# Designing a minibinder against Limulus hemagglutinin

The target is hemagglutinin/amebocyte aggregation factor from Limulus polyphemus.

Target sequence: WVNDWDGALNFQCQLKDSIKTISSIHSNHHEDRRWNFGCERTLRDPSCYFTNYVNDWDKLLHFTCKSGEAIAGFNSYHDNRREDRRWKIYCCKDKNKCTDYRTCAWTGYVNSWDGDLHYTVPKDYVLTGVISEHDNHREDRRWKFQHCRLKNC

Starting binder sequence: NPEEEYFAILIEVAFKNGLITPEVRENMETSLEAIKRVESPELAAESRARFREIYGEVLDEAAAEYERELARQ

The two are predicted to dock like this:
């Protein structure tokens, strides 16, 4: 796990990698999640950056990296009063790799409220976007992920 | 937001004119519906800008077709 309960999270794949797997568990006691991420070598000559925060407390998160970019990391911190997290996304653009919006797909919700989350990016795809919905009563989030086919261009 | 409403029109025009598949229409609509629920003006503007950047070619094509439809009325 890359964070403690209520703790800050800062994860980046190694250079030339992008996110392959996402895992998370929820604690009703902490009203928070612990996260783990796996990476896959998908890029050759990337240029990468962290966004600013992409969500407000307790509000829907919608974020998609720019055309041709892959998600390669996350930064997040927890606020105990709000029992929620704000997120930054690490996007990477490779000089010789492209995505095509025609190949992109959003998942359905990959976790139930308070449930374990596990998601694997399909072969030949990269993670490109996230949607997350917060529920104030459950103090948890459900997630959808966008993946797009990555190709040489 | 007027731009979000315009995007919805353009998605429909694009689909009716065979510019996008049902799968692409669904992906665009999923993103647009999420954008409509973003409450921060700054974050919503950033999301709309990313939407324009990602789908720019088809949105421009649909906009041209939409203008031609209006001119025929």
């Amino acid at each position: 796990w890359v964070n403690d309960w209520d703790g800050a999270l800062n994860f980046q794949c190694q250079l030339k990698d992008s996110i392959k797997t996402i895992s998370s568990i929820h604690s009703n006691h902490h009203e928070d999640r612990r996260w783990n991420f796996g990476c896959e070598r998908t890029l050759r000559d990337p240029s990468c950056y962290f966004t600013n925060y992409v969500n407000d407390w307790d509000k829907l998160l919608h974020f998609t990296c720019k055309s041709g970019e892959a998600i390669a990391g996350f930064n997040s911190y927890h606020d105990n009063r709000r029992e929620d997290r704000r997120w930054k996304i690490y996007c990477c653009k490779d000089k010789n790799k492209c995505t095509d919006y025609r190949t992109c797909a959003w998942t359905g919700y990959v976790n139930s409220w308070d449930g374990d989350l596990h998601y694997t990016v399909p072969k030949d795809y990269v993670l490109t976007g996230v949607i997350s919905e917060h529920d104030n009563h459950r103090e948890d989030r459900r997630w959808k992920f966008q993946h797009c086919r990555l190709k040489n261009c | 937001n007027p731009e979000e409403e315009y995007f919805a029109i353009l998605i429909e025009v694009a689909f009716k004119n065979g510019l996008i598949t049902p799968e692409v229409r669904e992906n665009m609509e999923t993103s647009l519906e999420a954008i409509k629920r973003v409450e921060s003006p700054e974050l919503a503007a950033e999301s709309r800008a990313r939407f324009r950047e990602i789908y720019g070619e088809v949105l421009d094509e649909a906009a041209a077709e939409y203008e031609r439809e209006l001119a025929r009325q």

All structures and effects on binding described here come from computation rather than experiment.

## 1. What does I9L do in the binder's first helix?

Predicted affinity rises slightly, and this becomes the working design. The starting binder cannot be placed reliably on the target, and the new leucine makes no lasting contact with it, so contacts do not explain the gain.

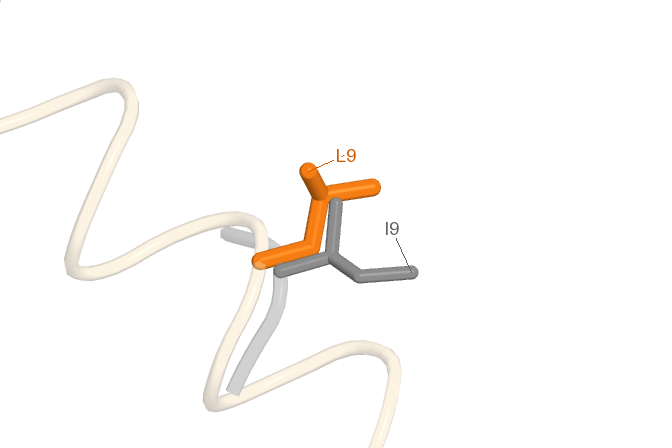
I9L, with the old side chain gray and the new one orange; target residues, blue in close-ups, are too distant to appear here. Only one of the repeated predictions is pictured each time, with dashes for its possible hydrogen bonds; a bond that most other predictions lack is treated as absent in the text.

## 2. Does I54V, in the third helix, make a difference?

The modelled interaction is essentially unchanged, so I54 stays. Valine is one carbon smaller, but both side chains only graze target T64, C65, K66, S67 and Y101. Contacts appear elsewhere with target W106, H62 and E133, without a net benefit.

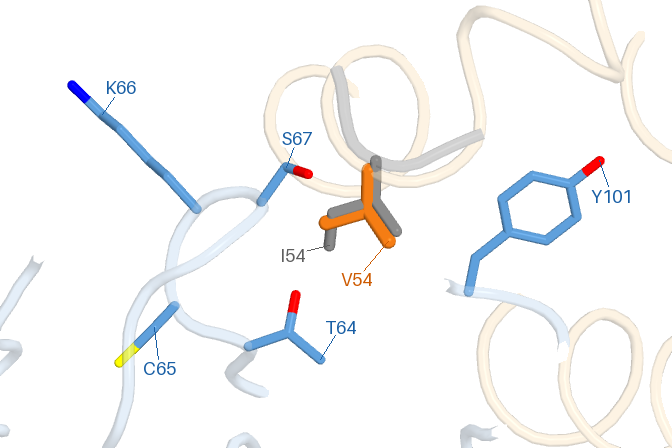
I54V beside target T64, C65, K66, S67 and Y101.

## 3. How does the second helix take V24D+N27M+R37K?

The combination is predicted to be damaging and is dropped. In the working design, V24 rests against target Y101 and R102, N27 hydrogen-bonds to the backbone of target C104 and W106, and R37 lies against target L60 while forming a salt bridge with E133. The mutant has no dependable bound position. Putting a charge at a packing site or removing the asparagine's amide could be responsible, but no mutation is tested alone.

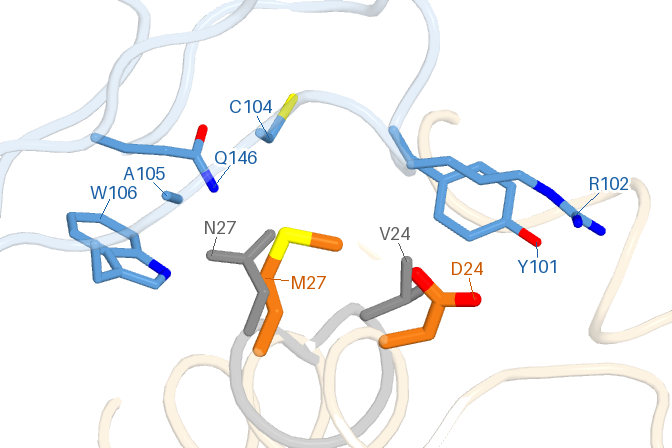
N27M and V24D with target Y101, R102, C104, A105, W106 and Q146.

## 4. What comes of N27W+R37H+R50I?

Predicted affinity falls, and the working design stands. The mutations replace N27's hydrogen-bonding amide with a bulky ring system, remove the salt-bridging R37, and shorten R50, which reaches from the third helix to target F63. No clear binding arrangement remains, and the blame cannot be apportioned.

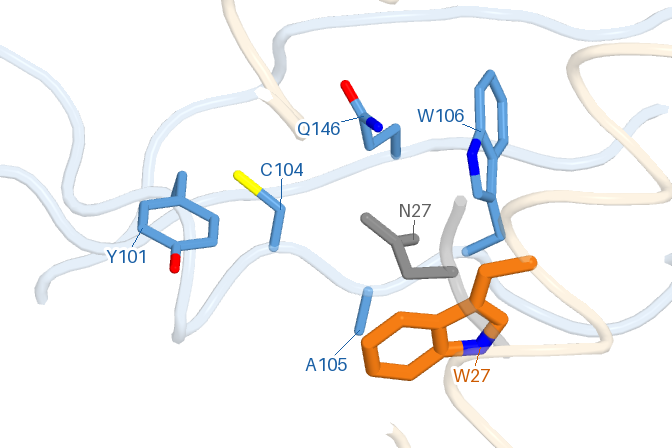
N27W with target Y101, C104, A105, W106 and Q146.

## 5. What happens with V38L+E53D+I54V?

The modelled interaction gets stronger, and all three mutations join the working design. In the loop after the second helix, V38 only skims target L60 and H62, whereas the longer leucine settles against both. In the third helix, D53 keeps the hydrogen bond to the backbone of target S67 and shifts its packing from S67 to K66, while V54 remains in light contact. Fuller nonpolar packing at position 38 is a plausible cause, though this trial does not isolate it.

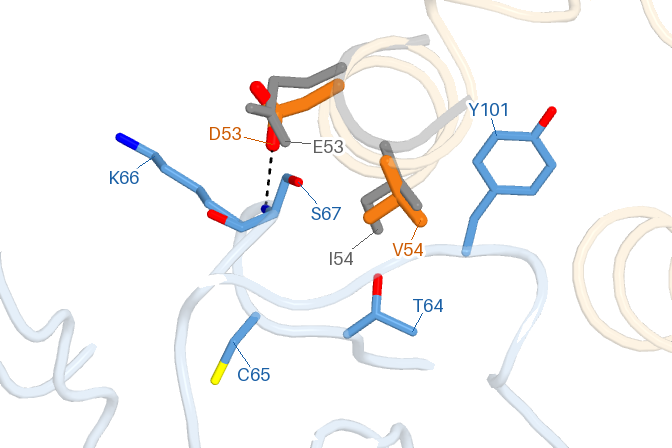
I54V and E53D near target T64, C65, K66, S67 and Y101.

## 6. What does R37H do on its own?

It brings a predicted loss, so R37 is retained. Histidine loses the salt bridge to target E133 and scarcely reaches L60, and binder D53 also slips off target K66. A short, mostly neutral ring apparently cannot replace arginine's reach and charge.

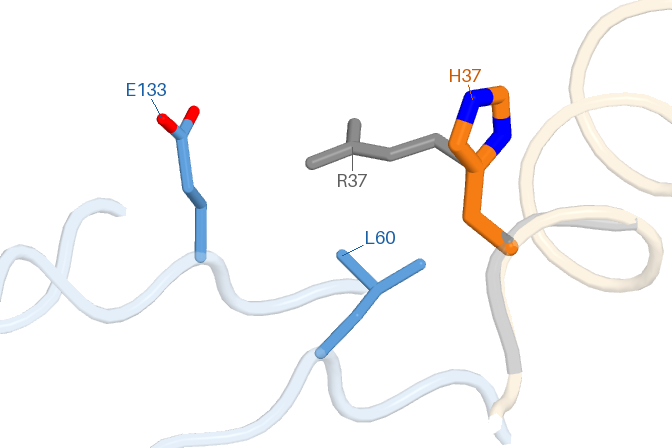
R37H with target L60 and E133.

## 7. Does it matter if V54I restores the isoleucine?

The reversal is predicted to be tolerated, with no real change, and the working design keeps V54. Isoleucine sits more snugly against target T64, while binder D53 loses its packing with target K66. This suggests that I54V contributes little to the gain in trial 5.

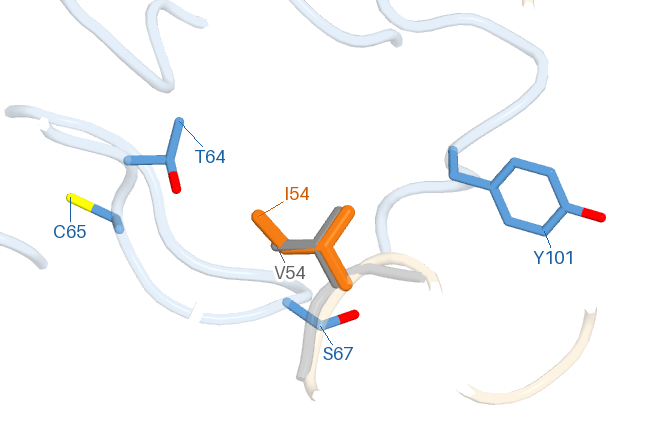
V54I beside target T64, C65, S67 and Y101.

## 8. How does T30Y fare in the second helix?

Predicted affinity falls sharply, and the mutation is discarded. T30 nestles against target W106, but with tyrosine there the binder finds no reliable placement. The large ring probably does not fit where the helix passes the tryptophan.

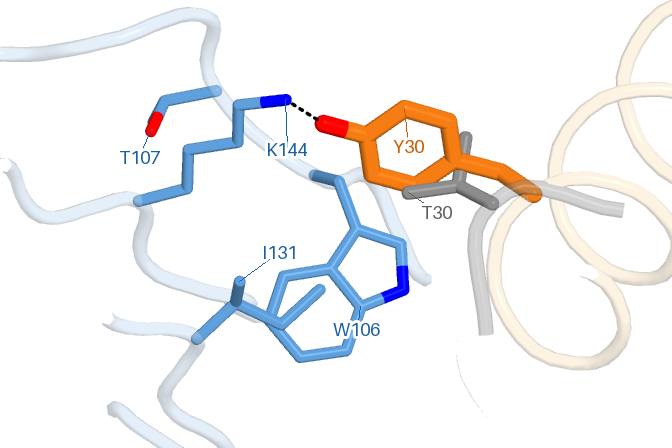
T30Y with target W106, T107, I131 and K144.

## 9. What is the effect of R37Y?

The modelled interaction gets much weaker, and R37 stays. Without the arginine that lies along target L60 and pairs with E133, no well-defined complex emerges. Tyrosine, like histidine, offers a rigid ring with no dependable positive charge, which may explain why both fare poorly.

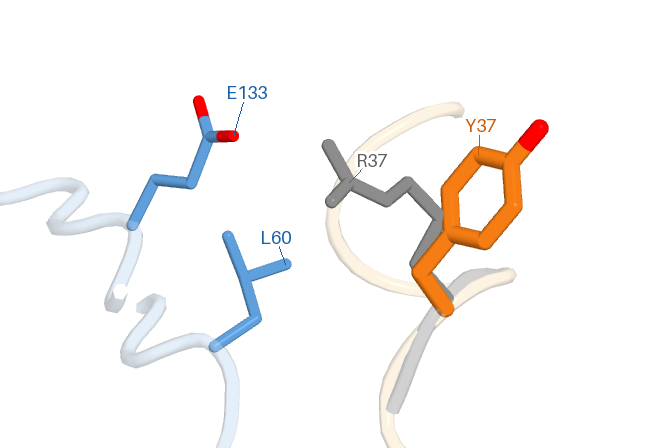
R37Y with target L60 and E133.

## 10. What follows from S31D in the second helix?

It is predicted to be advantageous and enters the working design. Serine hydrogen-bonds to target W106. Aspartate keeps that bond, presses against the same tryptophan and also hydrogen-bonds to target H62. Its branched carboxylate seems well suited to accepting bonds from the NH groups of both rings. Binder R50 also gains packing against target T64.

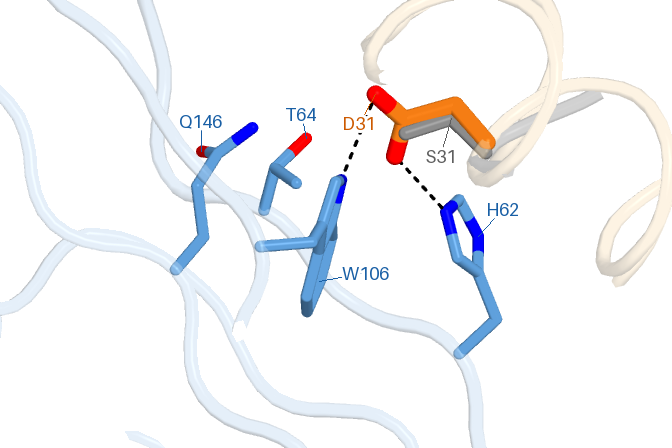
S31D with target H62, T64, W106 and Q146.

## 11. How does the binder respond to D31K+S40V+D53H?

There is a large predicted loss, and none of the mutations is kept. Beforehand, D31 links target H62 and W106, loop residue S40 brushes target D56, and D53 engages target K66 and S67. Afterwards, the binder's position is uncertain. Lysine cannot accept hydrogen bonds as aspartate does, making D31K a reasonable suspect, but the other mutations may contribute.

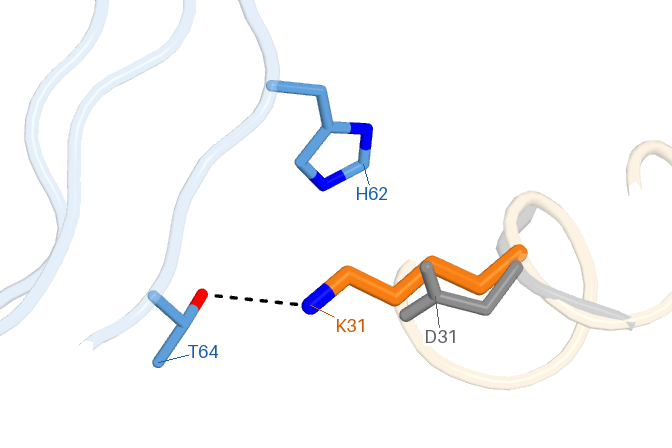
D31K near target H62 and T64, with the old binder laid onto the new pose.

## 12. What does Y55S do in the third helix?

Predicted affinity rises greatly, and S55 is carried forward. Tyrosine and serine both lie against target Y101, so the contact changes occur elsewhere. The backbone of binder L19 gains a hydrogen bond to target R102. Binder N27 trades its bonds to the backbone of target C104 and W106 for a bond to Q146 and firmer packing against C104, while binder V24 leaves target Y101. Removing the bulky ring may let the binder settle differently, although the contacts do not fully explain so large a gain.

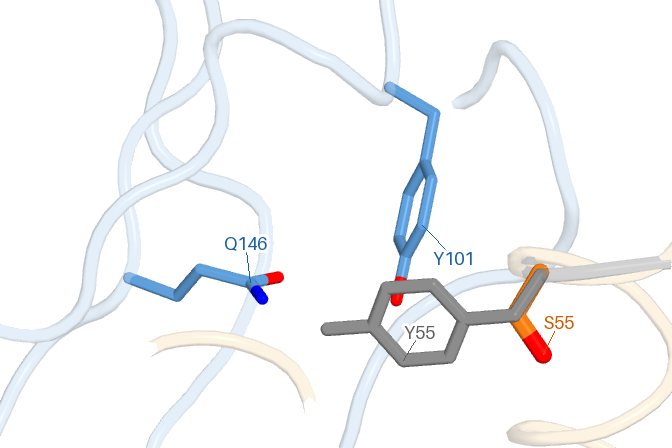
Y55S with target Y101 and Q146.

## 13. Does lengthening an acidic side chain with D53E matter?

Predicted affinity holds about level, so D53 remains. Either acid hydrogen-bonds to the backbone of target S67. Glutamate adds packing against S67, while binder R50 loses its bond to the backbone of target H62. Together with trial 7, this points indirectly to V38L as the useful part of trial 5.

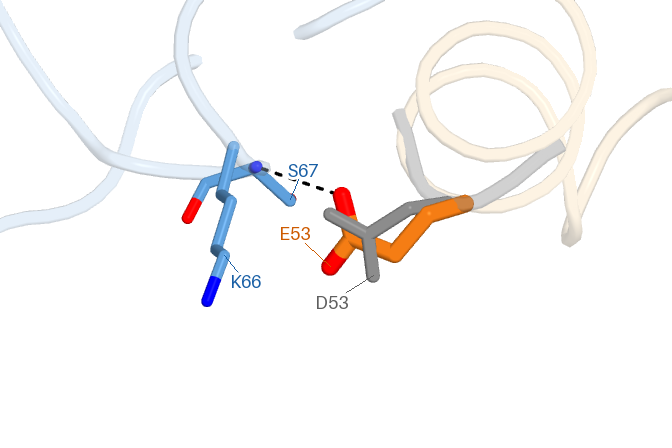
D53E beside target K66 and S67.

## 14. What results from D31S+L38F+D53E?

The set is predicted to be severely damaging and is rejected. In the working design, D31 bonds to target H62 and W106, L38 fits against target L60 and H62, and D53 bonds to target S67. The mutant has no convincing bound arrangement. D53E is tolerated alone, so the likelier causes are undoing the gain at position 31, crowding by phenylalanine at 38, or both.

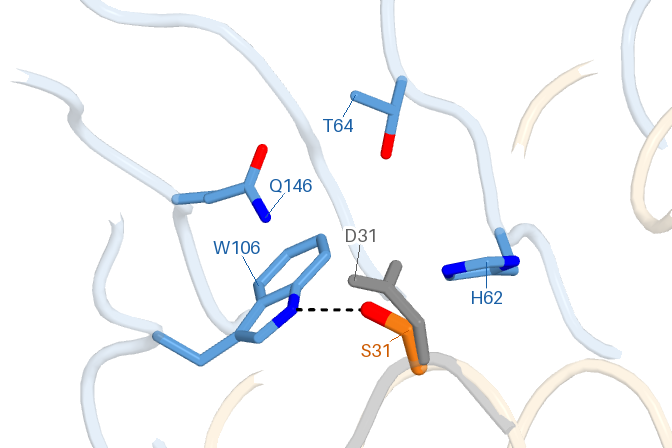
D31S with target H62, T64, W106 and Q146.

## Which design comes out best?

The working design from trial 12 carries I9L+S31D+V38L+E53D+I54V+Y55S. It has a confidently modelled interface and far higher predicted affinity than the start.

Final binder sequence: NPEEEYFALLIEVAFKNGLITPEVRENMETDLEAIKRLESPELAAESRARFRDVSGEVLDEAAAEYERELARQ

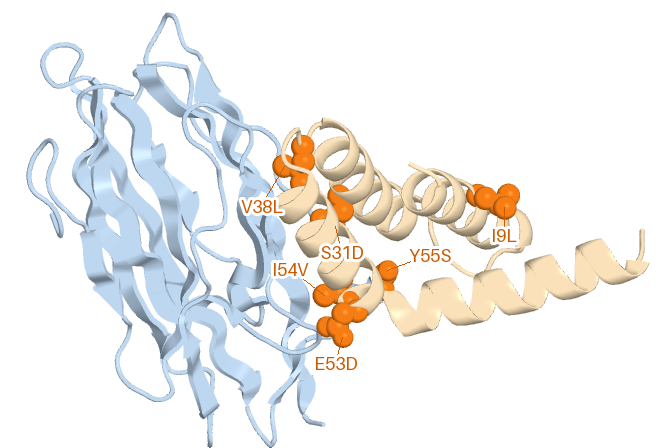
The final complex, with the target pale blue, the binder pale orange and side chains that differ from the start as orange spheres.

## What does this target want from a binder?

The predictions favor an interface carried by the binder's second and third helices and the loop between them. Around target W106 and H62, they prefer a compact residue at binder position 30 and a hydrogen-bond acceptor, aspartate, at 31. Arginine at 37 supplies reach and charge for target L60 and E133, and leucine at 38 appears to be a good size for target L60 and H62. Beside target Y101, a small serine at 55 is strongly preferred to tyrosine.

Binder V24, N27 and R50 meet target R102, Q146 and F63 respectively, and seem worth keeping, though they are only mutated in combinations. Untested support includes salt bridges from binder E39 and E61 to target K59 and R102. There is more freedom at binder position 53, which takes either acid, and at 54, which takes valine or isoleucine.

The predictions argue against tyrosine at 30 or 55, against histidine or tyrosine at 37 and, less certainly, against lysine at 31 or phenylalanine at 38.